The target was a bacterial YgiT-type zinc finger domain-containing protein.

Target sequence: MKCHICGGEVKVATSDMPFKLEANRIVIFKNLPVLQCGQCGEYLIEDPVMARVEEMLDRIDASAELEIVRYAA

Starting nanobody, numbered sequentially along the chain: QVQLVESGGGSVQAGGSLRLSCAASGSIRLFFGKAWFRQAPGKGREGVAVIKNDGSTEDAVKGRFTISQDNAKNTLYLQMNSLKPEDTAMYYCAAARSFGPGRNYFSAARYRYWGQGTQVTVSS

Structure prediction before any mutation:
Amino acid sequence: MKCHICGGEVKVATSDMPFKLEANRIVIFKNLPVLQCGQCGEYLIEDPVMARVEEMLDRIDASAELEIVRYAA
Amino acid sequence: QVQLVESGGGSVQAGGSLRLSCAASGSIRLFFGKAWFRQAPGKGREGVAVIKNDGSTEDAVKGRFTISQDNAKNTLYLQMNSLKPEDTAMYYCAAARSFGPGRNYFSAARYRYWGQGTQVTVSS
């Protein structure tokens, strides 16, 4: 698989990814599936993973300003 | 999958204002970069305003354009003020699902998703 930024090889990995949703709200997804380019270091997140992230966010109570959740496919 | 659709283009006299809209099919807050680009006939695409991954914004037209987003409506906006004939171009919204150590949000290569464009014409 090729990086769309630099054309380098991408590798499957996981990352603990913070998402800043509103001015005062952060959700950190642990073990988020990512692709990472070994040449330029760019992280890429595929559409199905982001769709799952969106589904999980709909179920998370927005009352807390910081939450840490584990990604679950 | 991700679809971006621009609207709000049109004709305006120099000195006027326009507001462009870009409707997104997914949650706009989940893109790591959002931008407006433009392309005049016979020229390359150039970035004109960006929202970076940290939420900060920057424009390339000396403060005349303001980029913003409305998460509830899944819409990206470009407010264009003090328009000049040289702003005449096809305007495109763009979005990224990647991020990294590269710092140039005005590079078209960063953006994987593109709209079809909306024409802005500024007459003197």

All structures and outcomes here were predicted by a model, and none was measured in an experiment.

## Variant 1

Ile28→Ser in CDR1, with Gly102→Asn, Ala109→Ser and Arg112→Gln in CDR3, scored above the starting design. Previously these positions had at most grazed the target. Now Ser28 hydrogen-bonded to target Glu54, Asn102 lay against Ile5 and bonded through its backbone to Glu42, and Gln112 bonded to His4 while resting on Leu44. Ser109 stayed marginal, and binder Arg29 left target Leu21, Glu22 and the like-charged Arg25. The new polar contacts may explain the gain, though no mutation was isolated. All four were carried forward.

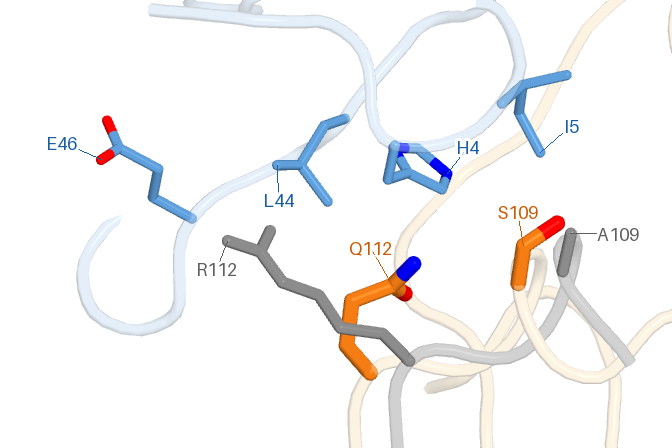
Arg112→Gln and Ala109→Ser near target His4, Ile5, Leu44 and Glu46, with old side chains gray, new ones orange and target residues blue. Throughout, dashed lines are the polar contacts of just the one model drawn; a bond that most other predictions lack is treated as absent in the text.

## Variant 2

With Arg97→His and Asn102→Ala in CDR3, the modelled interaction got much weaker, and the nanobody could not be placed reliably. Arg97 had formed a salt bridge with target Asp47, packed against Met50 and paired backbones with Ile45. Histidine is shorter and mostly uncharged, so it probably could not replace that bridge. Alanine also removed the side chain that had met target Ile5.

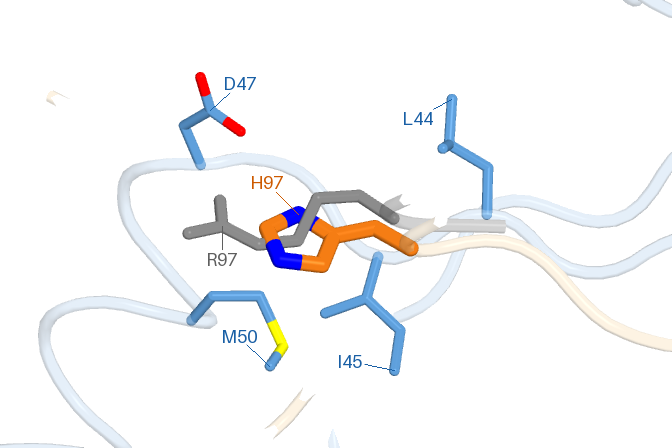
Arg97→His beside target Leu44, Ile45, Asp47 and Met50.

## Variant 3

Arg29→Gly in CDR1 and Gly100→Phe, Ser109→Gly and Gln112→His in CDR3 were far inferior by the score. No dependable complex emerged. Arg29 had bonded through its backbone to target Glu54, and Gln112 had engaged His4 and Leu44, while Gly100 and Ser109 only brushed the surface. A bulky ring at 100 or looser loops from the new glycines could each have been responsible.

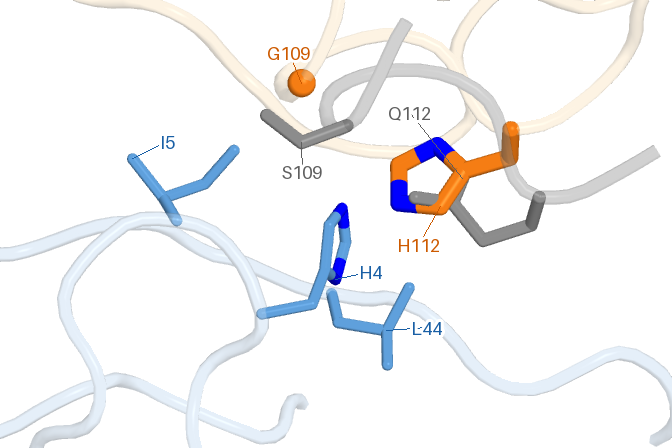
Gln112→His and Ser109→Gly near target His4, Ile5 and Leu44.

## Variant 4

Asn53→Ile in CDR2 and Arg103→Gly in CDR3 were predicted to strengthen binding. Neither position held a steady contact with the target before or after, so the contacts did not explain the gain. Both mutations entered the best design so far.

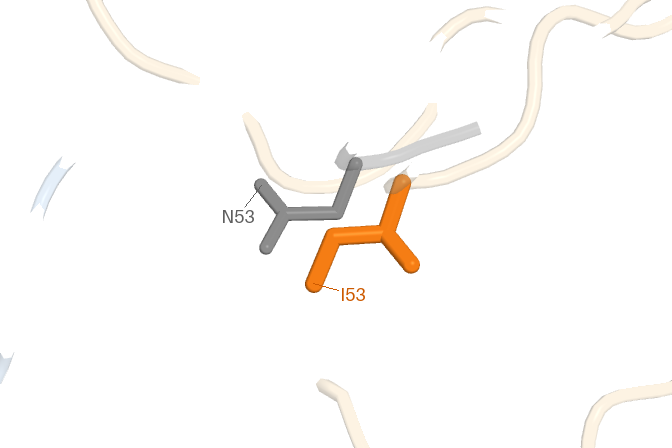
Asn53→Ile, with no target residue close enough to draw.

## Variant 5

Leu30→Thr and Phe32→Ser in CDR1, with Arg97→Leu and Ser98→Glu in CDR3, made the nanobody far less likely to bind, by the model. Its position became uncertain. Leu30 had packed against target Met50 and Glu54, and Phe32 against Phe19 and Ile45, a largely hydrophobic patch that small polar residues would cover poorly. Leucine at 97 could not form a salt bridge with target Asp47, and Glu98 put an acid where serine had bonded to Glu42. Any of these could have contributed.

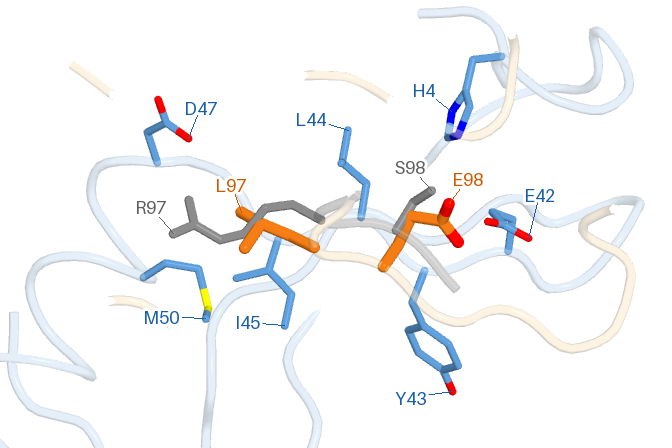
Ser98→Glu and Arg97→Leu laid onto the earlier design's pose, near target His4, Glu42, Leu44 and Asp47.

## Variant 6

Leu30→Phe in CDR1 and Gly100→Ala in CDR3 scored far below the best design so far. Phe30 kept target Met50 and reached Phe19, but gave up leucine's packing and backbone hydrogen bond with Glu54. Ala100 pressed against target Glu42 without glycine's backbone bond, and binder Phe99 and Arg110 also lost their bonds to that glutamate. New contacts elsewhere, including binder Phe32 on target Met17, apparently did not compensate.

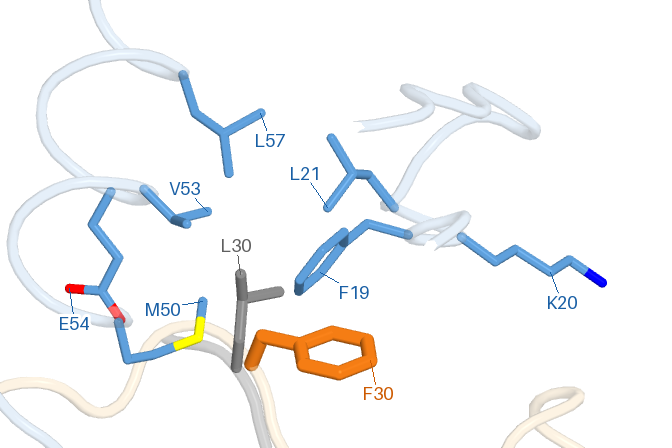
Leu30→Phe among target Phe19, Leu21, Met50, Glu54 and Leu57.

## Variant 7

Phe99→Ile, alone in CDR3, made the modelled interaction stronger. Isoleucine lost the ring's packing against target Met17 and Tyr43 but kept the backbone hydrogen bonds to Glu42 and Tyr43. Beta-branched residues favor an extended backbone, so it may have steadied the pairing with this target strand, although the contacts alone showed no gain. Ile99 was carried forward.

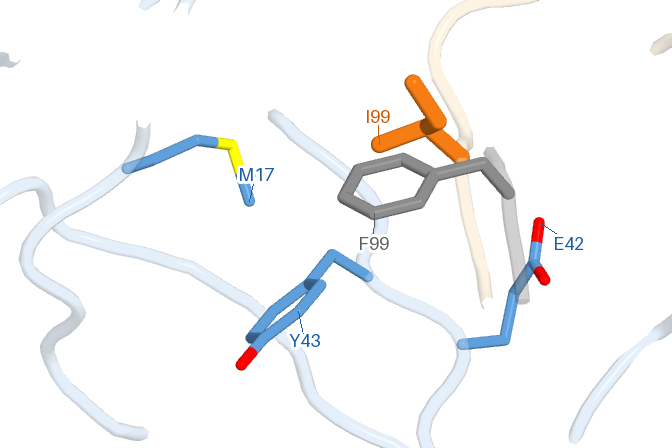
Phe99→Ile beside target Met17, Glu42 and Tyr43.

## Variant 8

Arg97→Trp and Ser98→His in CDR3 were predicted to weaken binding greatly. The model found no convincing placement. Tryptophan had no charge to offer target Asp47, and histidine put a ring where the small Ser98 had hydrogen-bonded to His4 and Glu42 and nestled against Leu44. Lost charge pairing and crowding were both plausible causes.

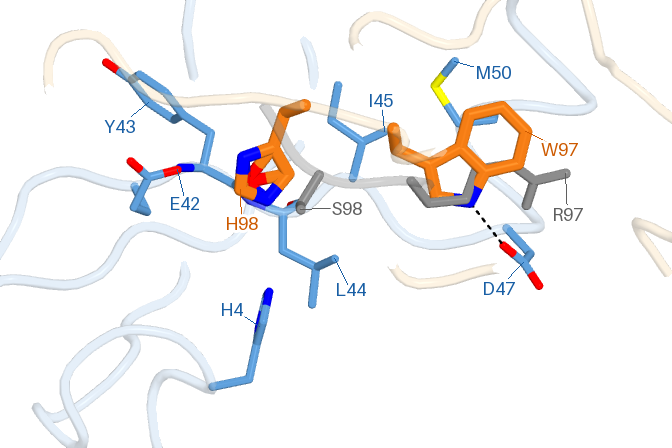
Arg97→Trp and Ser98→His near target His4, Glu42, Leu44, Asp47 and Met50.

## Variant 9

The single CDR3 mutation Arg110→Thr was far inferior by the score. Arginine had formed a salt bridge with target Glu42, whereas the short, neutral threonine only skimmed His4 and Ile5. The lost bridge was the visible change, though its importance may have depended on the rest of the loop.

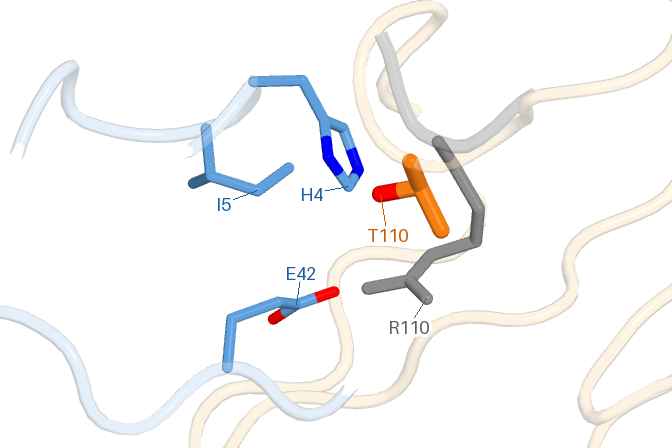
Arg110→Thr near target His4, Ile5 and Glu42.

## Variant 10

Combining Ser28→Lys in CDR1 with Arg97→Lys, Arg110→Thr and Gln112→Asp in CDR3 left the modelled interaction much weaker. No binding arrangement was credible. Ser28 had fitted against target Ala51 and bonded to Glu54 and the Met50 backbone, a site probably tight for lysine. Lys97 kept the charge but not arginine's broad hydrogen-bonding group, and Asp112 had less reach toward target His4 than glutamine. With Thr110 also present, the loss could not be apportioned.

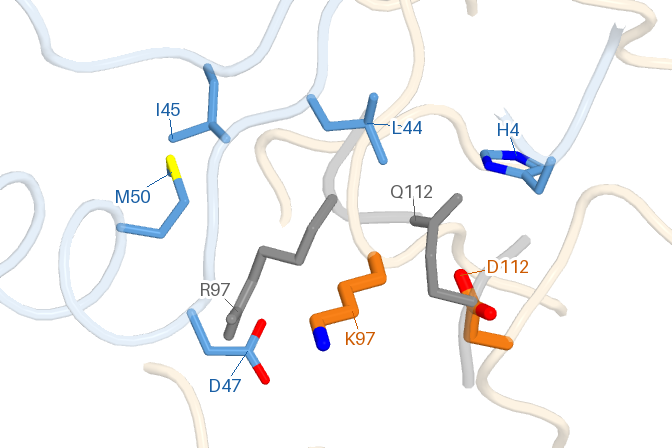
Arg97→Lys and Gln112→Asp near target His4, Leu44, Asp47 and Met50.

## Variant 11

Ala108→Pro in CDR3 scored about level with the best design so far. Neither residue made steady contact with the target, and the loop seemed to tolerate proline's rigidity here. The mutation was not kept.

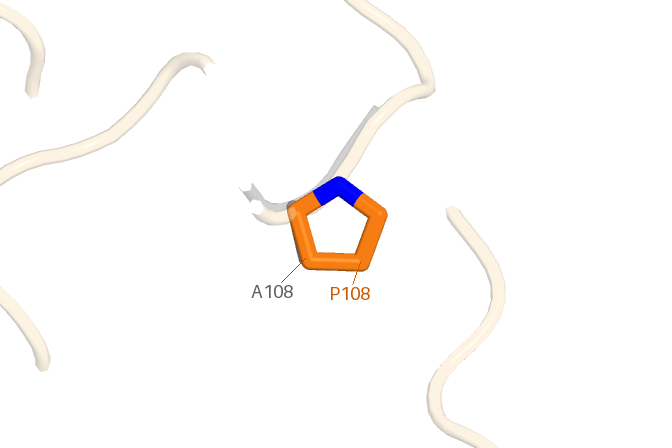
Ala108→Pro, with no target residue near enough to show.

## Variant 12

Ser27→Pro in CDR1 made binding far less likely, by the model. Serine had only grazed target Asp47, Ala51 and Glu54, and proline packed against Ala51, but its neighbors shifted. Binder Ser28 lost Ala51 and traded its side-chain bond to target Glu54 for a backbone one. Leu30 came off that glutamate, while Arg29 settled against it and neared the like-charged target Arg25. Proline's constrained backbone probably reshaped the loop along the target helix.

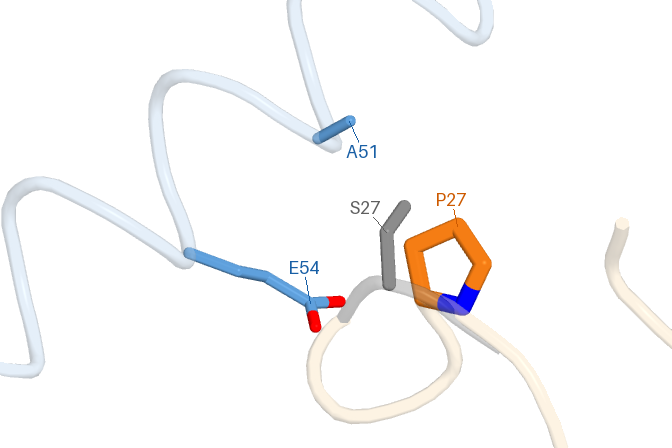
Ser27→Pro near target Ala51 and Glu54, with the old binder laid onto the new pose.

## Variant 13

Phe106→Leu and Arg110→Thr in CDR3 left predicted binding about unchanged. Position 106 had no steady target contact with either residue, and Thr110 again gave up the salt bridge to target Glu42, barely reaching Ile5. Since Thr110 alone had been very costly, Leu106 appeared to offset it in a way the contacts did not explain. The bridge was therefore not always required. Neither mutation was kept.

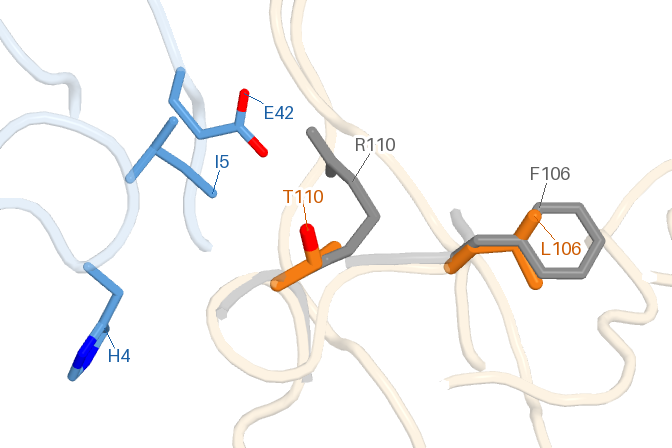
Arg110→Thr and Phe106→Leu, with target His4, Ile5 and Glu42.

## Variant 14

Asp54→Tyr and Gly55→Ala in CDR2, with Ile99→Leu and Gln112→Arg in CDR3, scored far below the best design so far. Binder Asp54 had rested on target Lys20 and Leu21, but tyrosine went to Pro18, and Ala55 lost glycine's faint touch on Glu22. Binder Ile53, which by now packed against target Phe19 and Leu21, lost Leu21. Leu99 preserved the backbone bonds, while Arg112 lost the bond to target His4 and scarcely met Leu44. The shifted CDR2 and the change at 112 were the likelier causes.

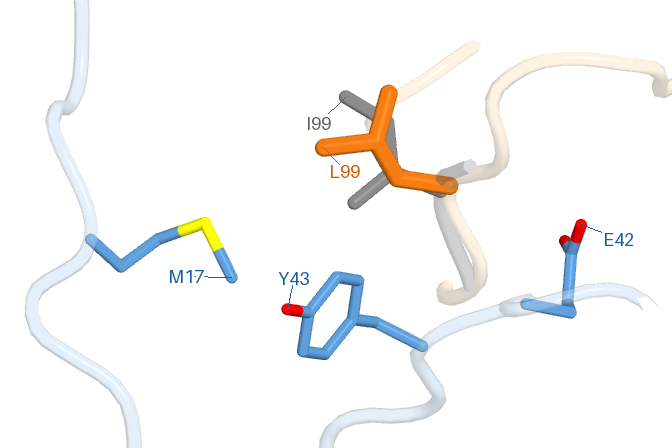
Ile99→Leu beside target Met17, Glu42 and Tyr43.

## Variant 15

The modelled interaction got much weaker with Arg29→Lys in CDR1, Ile53→Phe in CDR2, and Ile99→Met and Gly100→Asp in CDR3. Lys29 kept the backbone bond to target Glu54 but not the salt bridge arginine had by then formed. Phe53 held Phe19 and lost Leu21, while Met99 gained Met17 and kept its pairing with Tyr43. Asp100 placed a negative charge against target Glu42, which lost its bonds to binder positions 99, 100 and 110. Repulsion there probably contributed.

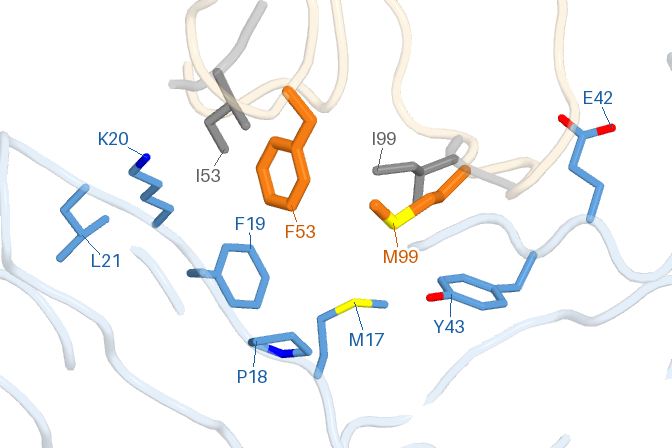
Ile99→Met and Ile53→Phe near target Met17, Phe19, Leu21, Glu42 and Tyr43.

## Variant 16

On its own, Gly100→His in CDR3 was predicted to weaken binding sharply. The nanobody no longer had a well-defined position. Glycine had bonded through its backbone to target Glu42, and that close approach may need a residue with no side chain. This would also fit the poor results of the variants carrying Phe, Ala or Asp here.

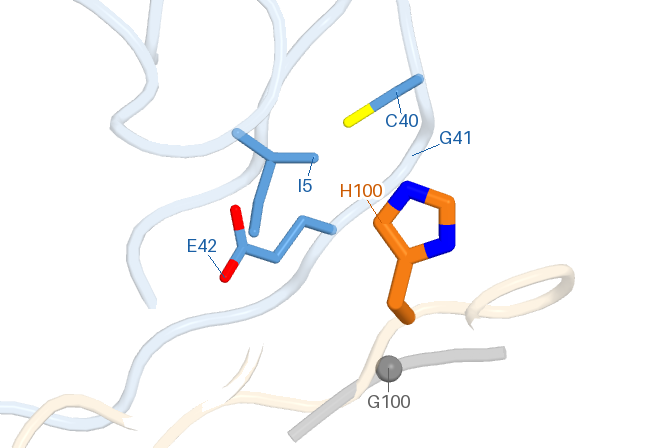
Gly100→His beside target Ile5, Cys40, Gly41 and Glu42.

## Variant 17

Gly55→Leu in CDR2 and Ser98→His in CDR3 proved far inferior by the score. Leu55 gained packing against target Lys20 and Glu22, but binder Ile53 and Asp54 both lost Leu21. His98 touched target His4 and Leu44 without serine's hydrogen bonds to His4 and Glu42. Gains elsewhere, including a salt bridge from binder Arg29 to target Asp58, apparently fell short of these losses.

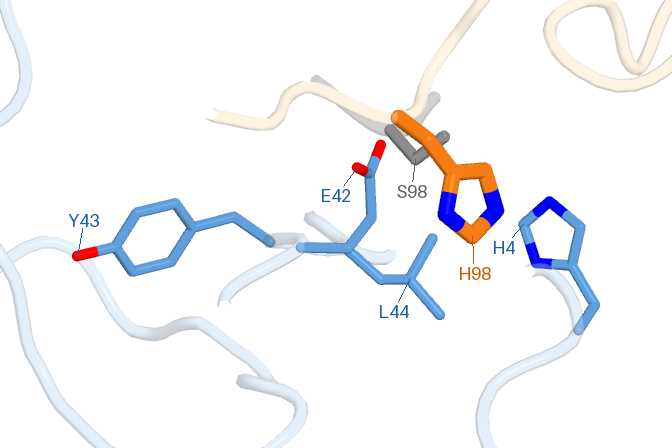
Ser98→His among target His4, Glu42, Tyr43 and Leu44.

## Variant 18

With Ile53→Tyr in CDR2 and Ser109→Ile in CDR3, the design was much less likely to bind, by the model. Tyr53 exchanged packing against target Phe19 and Leu21 for hydrogen bonds to the Pro18 and Lys20 backbone, and binder Asp54 lost Leu21 too. Ile109 packed against target Ile5, which serine had only brushed. Uncovering the hydrophobic Leu21 may have been the cost, but neither mutation was tested alone.

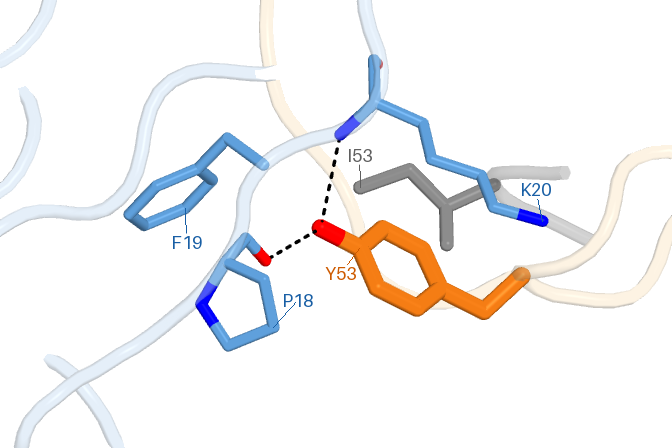
Ile53→Tyr near target Pro18, Phe19 and Lys20, with the old binder laid onto the new pose.

## Variant 19

Arg29→Leu in CDR1, with Ile99→Phe, Ser109→Ala and Arg110→Tyr in CDR3, scored far below the best design so far. No trustworthy complex was predicted. The mutations removed the charges that had paired with target Glu54 and Glu42 and undid the favorable change at 99. Phe99 and Ala109 had both been present in the starting complex, so the arginine replacements were the likelier reason for the uncertain placement.

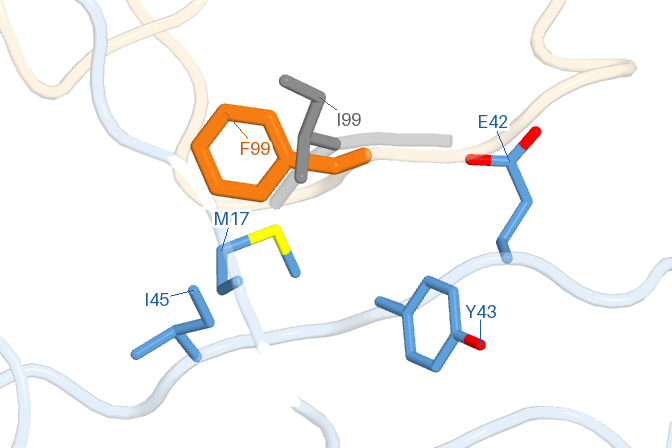
Ile99→Phe beside target Met17, Glu42, Tyr43 and Ile45.

## The final design and the target's preferences

The best design overall was variant 7, which carried Ile28→Ser, Asn53→Ile, Phe99→Ile, Gly102→Asn, Arg103→Gly, Ala109→Ser and Arg112→Gln. It scored far above the start, and its interface was predicted with confidence.

Final sequence: QVQLVESGGGSVQAGGSLRLSCAASGSSRLFFGKAWFRQAPGKGREGVAVIKIDGSTEDAVKGRFTISQDNAKNTLYLQMNSLKPEDTAMYYCAAARSIGPNGNYFSASRYQYWGQGTQVTVSS

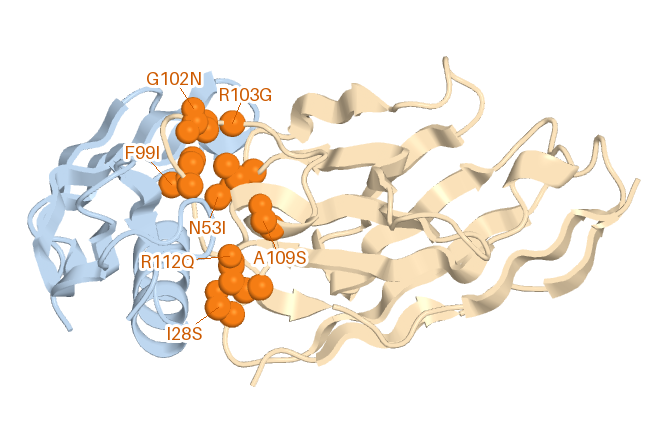
The final complex, with the target pale blue, the binder pale orange and side chains that differ from the start as orange spheres.

The predictions favored a CDR3 running closely along target residues 41 to 45. Binder Arg97 supplied a long, positive side chain for target Asp47, which Tyr113 also hydrogen-bonded. The small, polar Ser98 served His4 and Glu42, Ile99 paired its backbone with Tyr43, and Gly100 and Pro101 lay close to Glu42 and Gly41. Neutral Gln112 suited His4 and Leu44. Arg110 was favored opposite Glu42, although Thr110 was tolerated alongside Leu106.

At the target helix, the favored design used a small hydroxyl at binder 28 and arginine at 29 to engage Glu54. Hydrophobic Leu30 and Phe32 between them covered target Met17, Phe19, Ile45 and Met50. In CDR2, aliphatic Ile53 covered target Phe19 and Leu21, with Asp54 against Lys20 and Leu21. Many of these preferences rested on grouped mutations.

The clearest changes to avoid, by the model, were proline at binder 27, histidine at 100 and threonine alone at 110. Grouped mutations also argued against other side chains at 100, replacing Arg97 or Arg29, enlarging Ser98 or the CDR2 residues 53 to 55, and placing acids beside target Glu42. Extra packing generally did not pay when it displaced existing hydrogen bonds.